# A nanobody against a phage head-tail joining protein

The starting design is a 124-residue nanobody that sits across the strands and a loop of its target, a phage head-tail joining protein from bacteria.

Target sequence: MIILQSLKIKLIAISVTDDDIGNQVPTETATDVWAEETGVRQSEFYNAAIAGLRPERTFIVWANEYNGQTKIEADGVKYKLIRAYNNPSKSEMIELVCEKVTADG

Starting design: QVQLVESGGGLVQAGGSLRLSCAASRRISSFNMMAWFRQAPGKEREFVAKIIIAFGVTTYGDSVKGRFTISRDNAEYLVYLQMDSLKPEDTAVYYCAATRNTGATNPSGPWQYWGQGTQVTVSS

Nothing here has been assayed: all structures and effects on binding are computed. Residues are numbered sequentially along each chain, not by an antibody scheme.

All three binding loops (CDRs) meet the target loop at Tyr66, Asn67 and Gly68. Binder Asn32, Met33, Ile52 and Thr102 rest against it, while binder Lys50 and Gly103 supply hydrogen bonds. Alongside, CDR2 lays Phe55 and Val57 on the strand around target Ala84, and its Thr58 hydrogen-bonds to target Asn86. Each variant is compared with the parent sequence, the best design up to that point.

## 1. I52V

Given I52V, binding to the target is predicted to rise. Valine, one carbon shorter, stays against target Tyr66 and Gly68 but leaves Asn67, and binder Thr102 loses its contact with target Gln69. Relief of crowding near Asn67 may explain the gain. This variant becomes the parent sequence.

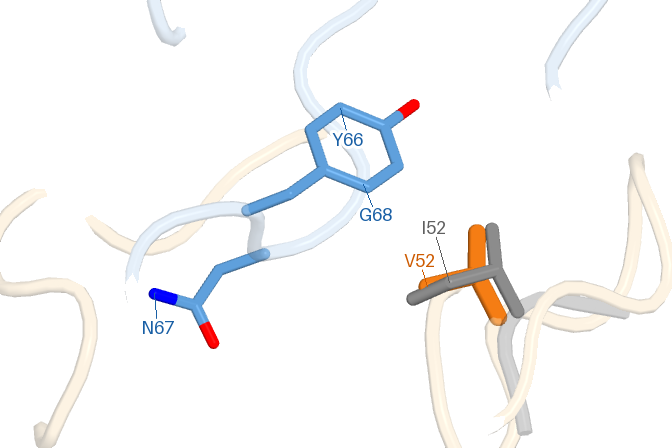
I52V beside target Tyr66, Asn67 and Gly68, with the old side chain in gray, the new one in orange and target residues in blue. The close-ups each come from a single predicted structure, whose polar contacts are dashed; the text goes by what most predictions agree on, which may be fewer bonds.

## 2. V52I/T59V/A104Y

With V52I/T59V/A104Y present, the binder's hold is expected to loosen. Binder Ile52 touches target Asn67 again, Val59 meets target Ala63 as threonine does, and Tyr104 finds no lasting partner. Binder Thr105 gains a contact with target Ser15. Undoing I52V plausibly accounts for some of the loss, and the parent sequence stays.

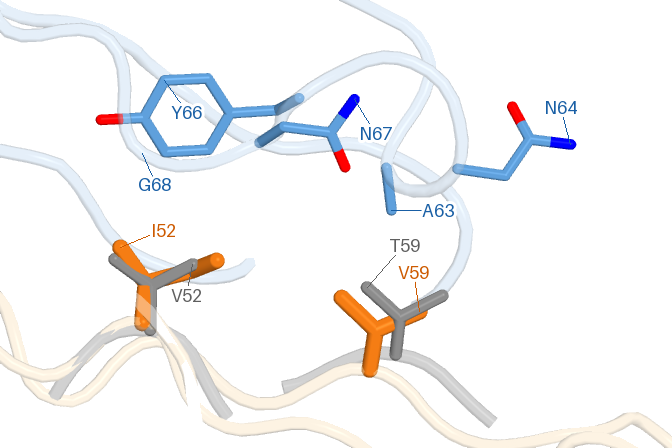
V52I and T59V with target Ala63, Asn64 and Tyr66 to Gly68.

## 3. V57W/T102F

If the binder carries V57W/T102F, it is predicted to bind far less strongly, and it cannot be placed reliably on the target. In the parent sequence, Val57 fits against target Ala84, Tyr85 and Ile94, and Thr102 hydrogen-bonds to the backbone of target Ile14. Large rings may overfill either site, and phenylalanine has no hydroxyl for that bond. Neither mutation is kept.

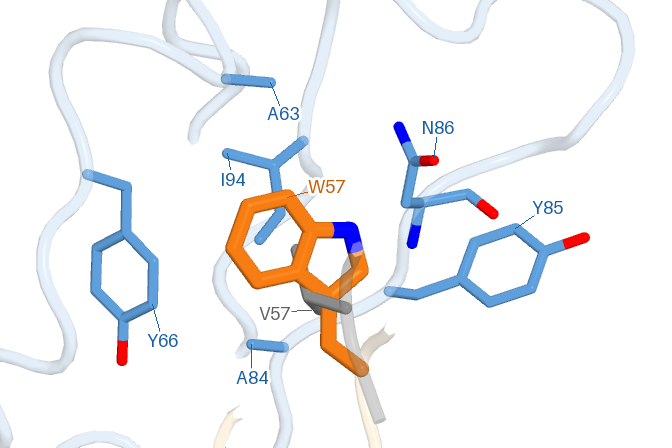
V57W among target Tyr66, Ala84, Tyr85, Asn86 and Ile94.

## 4. M33N/V52I/G109S

Adding M33N/V52I/G109S should make modelled binding much weaker. Binder Asn33 gains a hydrogen bond to the backbone of target Asn67, Ile52 trades target Tyr66 for Asn67, and Ser109 makes no steady contact. CDR3 picks up contacts with target Ile14 and Ser15, but binder Thr58 loses a bond to target Asn86. A poorer CDR2 fit may outweigh the gains, and the variant is dropped.

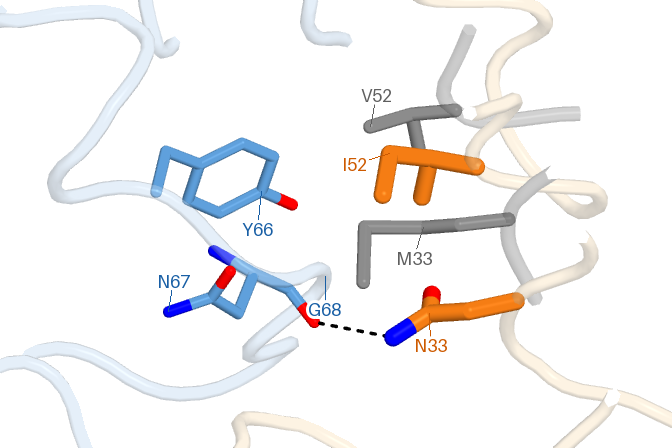
V52I and M33N against target Tyr66, Asn67 and Gly68.

## 5. M33L/K50T

M33L/K50T leaves the predicted hold far looser than that of the parent sequence, with no dependable binding arrangement. Binder Met33 ordinarily touches target Asn67, while Lys50 hydrogen-bonds to that residue and to the backbone of target Tyr66. Threonine is probably too short to do the same, although leucine may share the blame. Both are discarded.

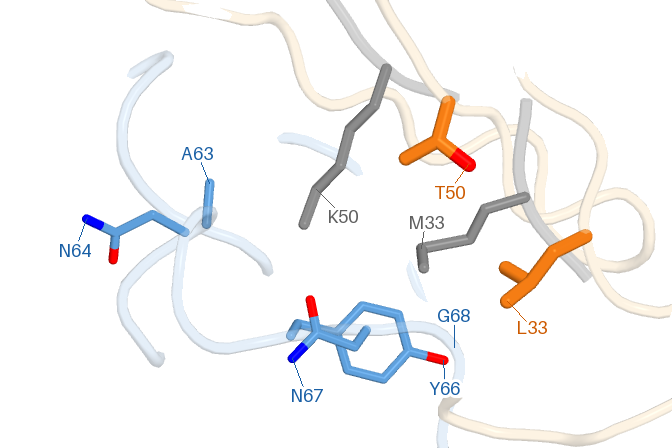
K50T and M33L near target Ala63, Asn64 and Tyr66 to Gly68.

## 6. M33Q/G56R/P110T

Computed binding, given M33Q/G56R/P110T, rises. Binder Gln33 keeps methionine's contact with target Asn67, adds a hydrogen bond to its backbone and reaches target Gly68. Binder Arg56 only grazes target Asn86, and position 110 remains out of steady contact. CDR3 also engages further: Asn101 meets target Ser15, and Thr102 pairs backbones with target Ile14 and touches target Gln69.

Glutamine's amide offers the most direct explanation, but no variant isolates it. All three mutations enter the parent sequence.

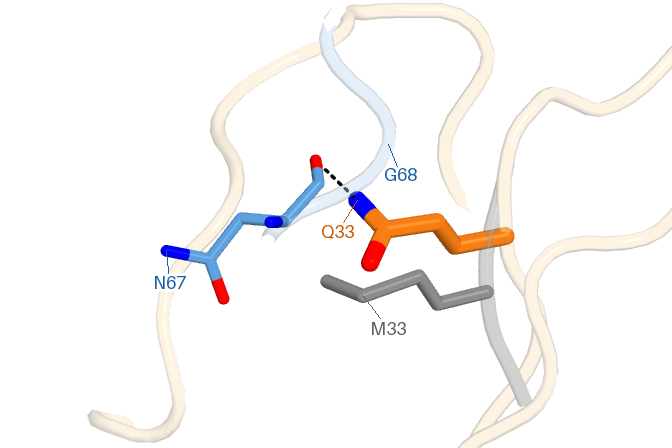
M33Q beside target Asn67 and Gly68.

## 7. T105N

With T105N present, the predicted hold stays about level. Both threonine and asparagine merely brush target Asn67, so exchanging one small polar group for another appears to matter little here. The parent sequence keeps Thr105.

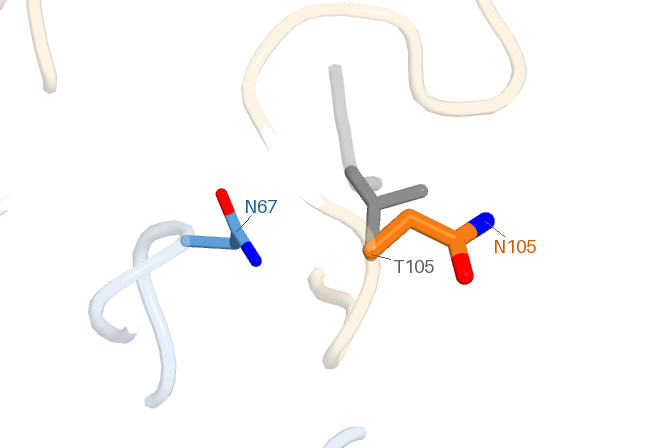
T105N next to target Asn67.

## 8. V52P/F55T/N101S

Mutated by V52P/F55T/N101S, the binder is expected to bind much less strongly, and its position becomes uncertain. All three replaced residues touch the target: Val52 at target Tyr66 and Gly68, Phe55 along target Leu81 to Ala84, and Asn101 at target Ser15. Proline may distort CDR2, and threonine offers much less surface than a phenyl ring. The variant is set aside.

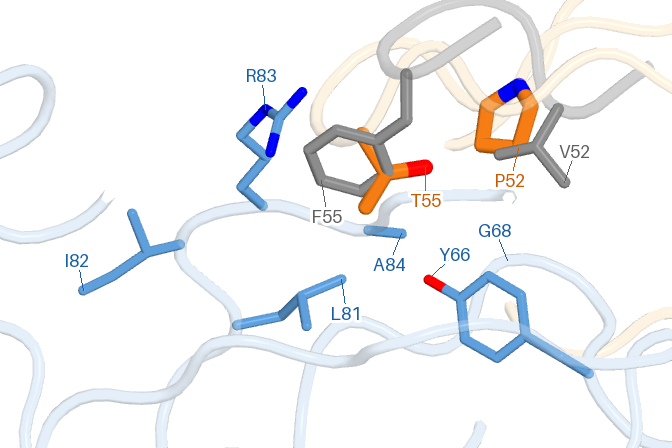
F55T and V52P with target Tyr66, Gly68 and Leu81 to Ala84.

## 9. T58S/G103Y

Adding T58S/G103Y is predicted to make binding much weaker. Binder Ser58 loses the backbone hydrogen bond to target Asn86. Binder Tyr103 reaches target Ser15 but gives up glycine's backbone bond with target Asn67, and binder Gln33 no longer lies against that loop. The new contact seems a poor exchange for these bonds, which may depend on threonine's shape and glycine's flexibility. Neither mutation is retained.

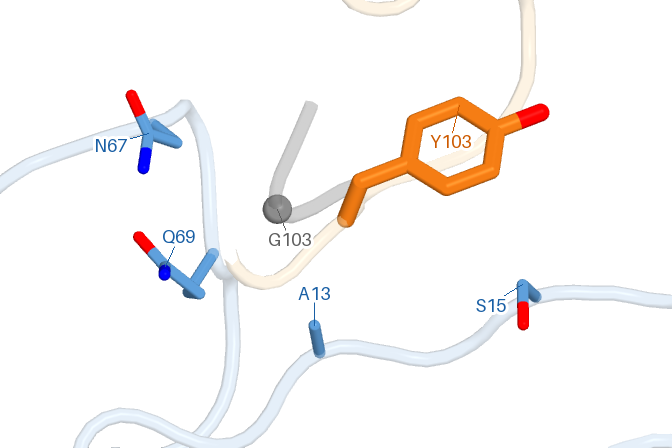
G103Y among target Ala13, Ser15, Asn67 and Gln69.

## 10. Q33N/K50V/F55R

Q33N/K50V/F55R leaves the modelled hold far looser, and no trustworthy complex emerges. Valine cannot make binder Lys50's hydrogen bonds to target Tyr66 and Asn67, and asparagine shortens binder Gln33's reach toward the same loop. Arginine puts a charge where binder Phe55 lies beside target Arg83, which could repel it. Any of these might contribute, and the parent sequence stands.

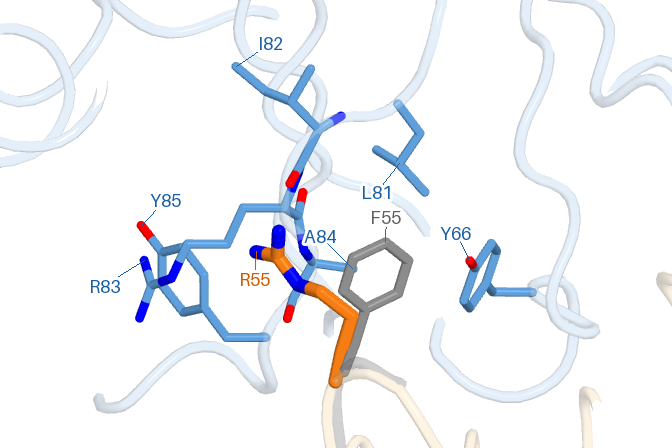
F55R, laid onto the parent sequence's pose, with target Tyr66 and Leu81 to Tyr85.

## 11. F55V/A104Q

Given F55V/A104Q, predicted binding drops sharply, and the binder has no convincing placement. Binder Ala104 hardly touches target Asn67, whereas Phe55 spans target Leu81 to Ala84. Losing the ring is the likelier cause, which would mean that hydrophobicity alone is not enough there. The variant is dropped.

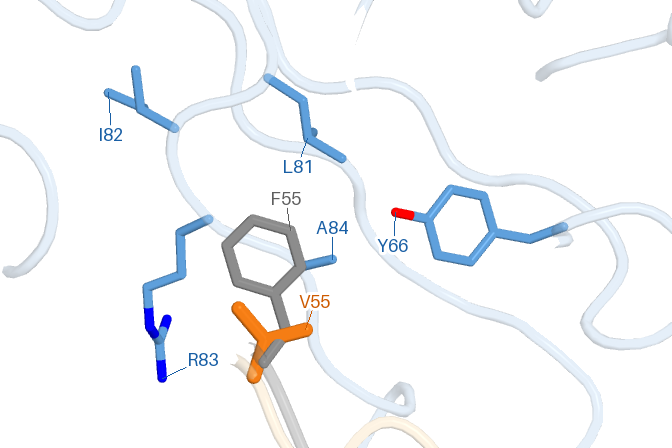
F55V, overlaid on the parent sequence's pose, with target Tyr66 and Leu81 to Ala84.

## 12. V52L/P107K

Provided V52L/P107K is present, the hold is expected to tighten. Binder Leu52 touches target Tyr66 and Gly68 just as valine does, Lys107 has no stable partner, and Gln33 loses its packing against target Asn67 while keeping the hydrogen bond.

These contacts do not explain the gain. Leucine branches farther from the backbone than isoleucine and may fill the site without pressing on target Asn67, but P107K could also help by reshaping CDR3. Both join the parent sequence.

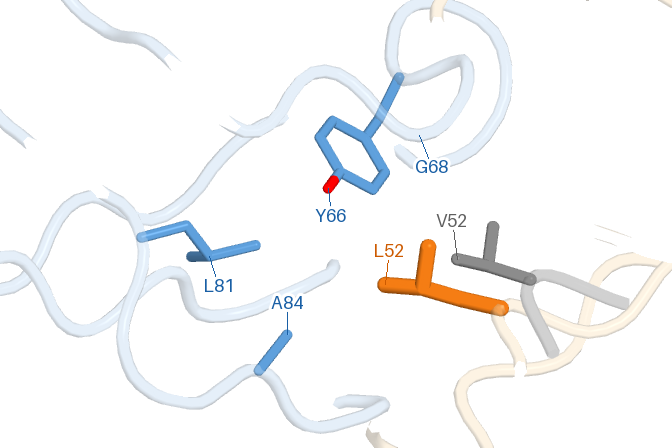
V52L among target Tyr66, Gly68, Leu81 and Ala84.

## 13. N32K/F55I

If the binder takes N32K/F55I, it is predicted to bind far less strongly, with its orientation left in doubt. Binder Asn32 normally hydrogen-bonds to the backbone of target Gly68, a distance lysine may overshoot. Isoleucine removes the flat ring that covers target Leu81 to Ala84. The effects cannot be separated, and neither mutation is kept.

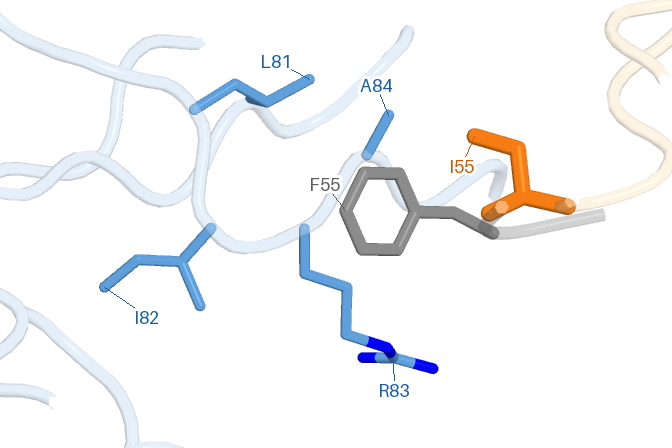
F55I along target Leu81, Ile82, Arg83 and Ala84.

## 14. A54E

Adding A54E should make little difference to computed binding. Neither alanine nor glutamate makes a lasting target contact, which probably explains why a charge is tolerated right beside binder Phe55. Ala54 stays in the parent sequence.

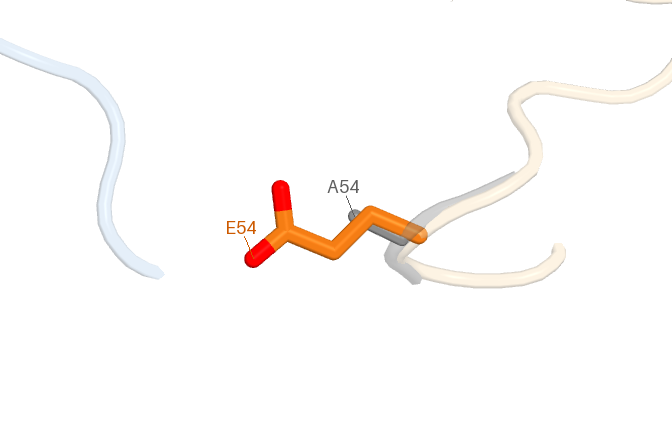
A54E, with no target residue close enough to draw.

## 15. Q33L/T102Q

Q33L/T102Q leaves the predicted hold looser. Binder Gln102 preserves the bonds to target Ile14, adds hydrogen bonds to target Thr70 and packs more widely than threonine. Binder Leu33, however, cannot bond to the backbone of target Asn67 and only skims the loop. That loss may outweigh the gains, or the added contacts may be worth little. The parent sequence is unchanged.

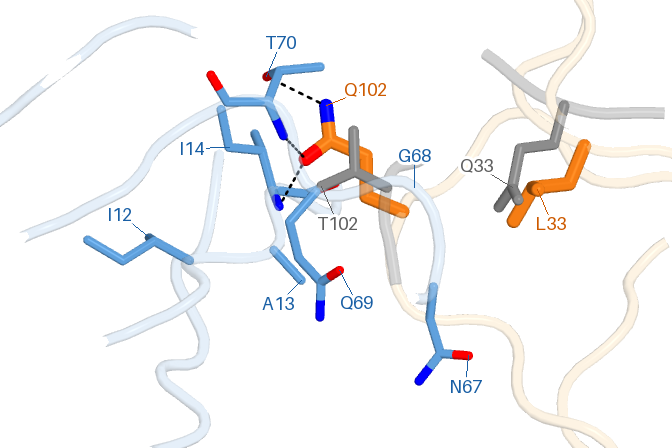
T102Q and Q33L with target Ile12 to Ile14 and Asn67 to Thr70.

## 16. R56D

Modelled binding, given R56D, stays about level. Either side chain barely reaches target Asn86. Indifference to a charge reversal suggests that arginine's charge is not behind the gain in variant 6. The parent sequence retains Arg56.

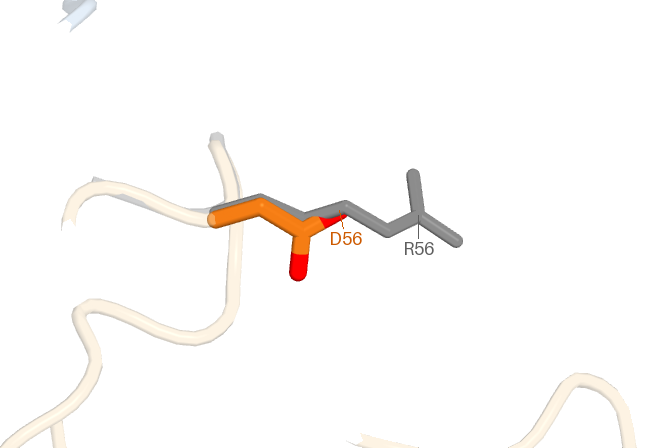
R56D, with no target residue near enough to be shown.

## 17. T102V

With T102V present, the hold is predicted to loosen greatly, and no reliable pose remains. Binder Thr102 lies against target Gly68 and Gln69 and bonds to the backbone of target Ile14 through both its own backbone and its hydroxyl. Valine has nearly the same shape with a methyl in place of that hydroxyl, so this single mutation points strongly to the side-chain hydrogen bond. Thr102 stays.

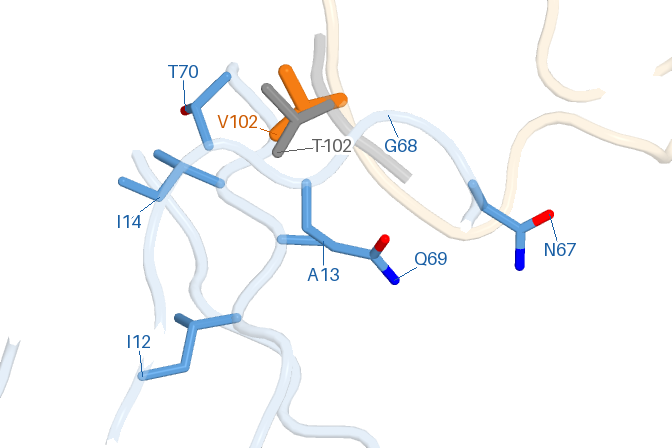
T102V between target Ile12 to Ile14 and Asn67 to Thr70.

## 18. Q33T/F55W

Carrying Q33T/F55W, the binder is expected to bind less strongly. Binder Trp55 covers target Leu81 to Ala84 as phenylalanine does, consistent with a site that suits aromatic rings. The shorter Thr33 loses glutamine's contacts with target Asn67 and Gly68. That is the more visible cost, though tryptophan is not tested alone. Neither is carried forward.

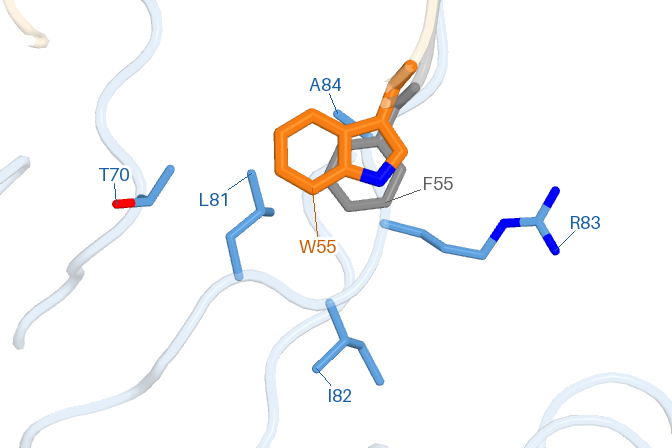
F55W with target Thr70 and Leu81 to Ala84.

## 19. Q33S/A104T/T105L

Adding Q33S/A104T/T105L should make predicted binding much weaker, and the binder cannot be positioned with confidence. All three sites border target Asn67: binder Gln33 bonds to its backbone, Ala104 grazes it and Thr105 now rests on it. Serine may fall short while the larger CDR3 residues crowd the loop. The variant is not kept.

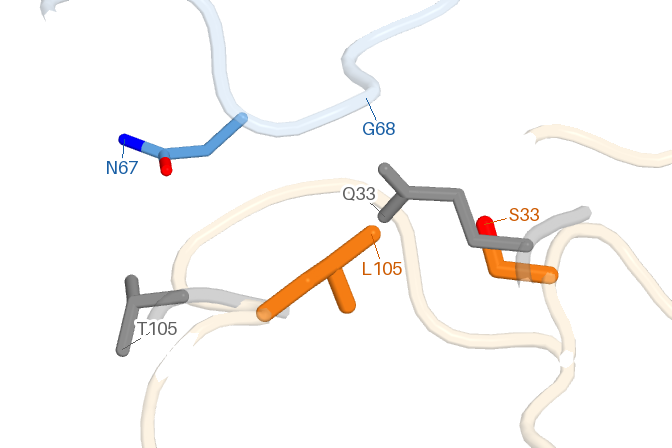
Q33S and T105L beside target Asn67 and Gly68.

## The final design

The best design is variant 12: QVQLVESGGGLVQAGGSLRLSCAASRRISSFNQMAWFRQAPGKEREFVAKILIAFRVTTYGDSVKGRFTISRDNAEYLVYLQMDSLKPEDTAVYYCAATRNTGATNKSGTWQYWGQGTQVTVSS

It differs from the start by M33Q/I52L/G56R/P107K/P110T and is predicted to bind far better, with moderate confidence in the modelled interface.

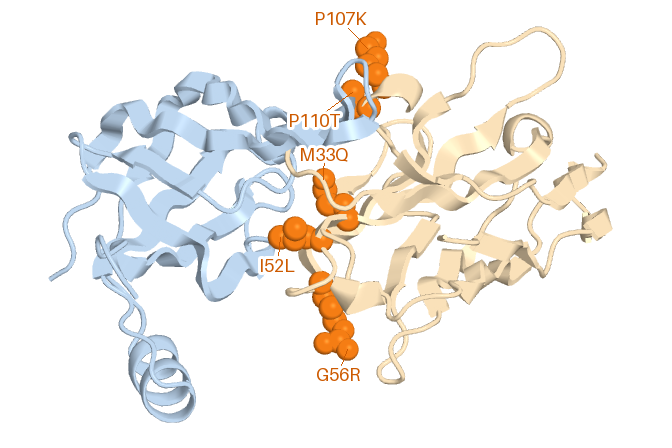
The whole final complex, with the target in pale blue, the binder in pale orange and side chains that differ from the start as orange spheres.

## What this target wants

The predictions favor a binder that hydrogen-bonds to the target's exposed backbone. Around target Asn67 and Gly68, this means binder Asn32, a long amide at Gln33 and the backbone of Gly103, with Lys50 reaching the Asn67 side chain. At target Ile14, it means a polar side chain at binder position 102, where threonine has the clearest support, with binder Asn101 alongside at target Ser15 and Val16.

In CDR2, the predictions favor leucine or valine over isoleucine at 52, an aromatic ring at 55, compact Val57, and Thr58 bonded to target Asn86. Binder positions 54 and 56 tolerate changes of charge.

They disfavor nonpolar residues at binder position 102, shorter or nonpolar residues at 33 and 50, loss of the ring at 55, and bulky rings at 57 or 103. Apart from T102V, these warnings rest on combined mutations, so each is less certain on its own.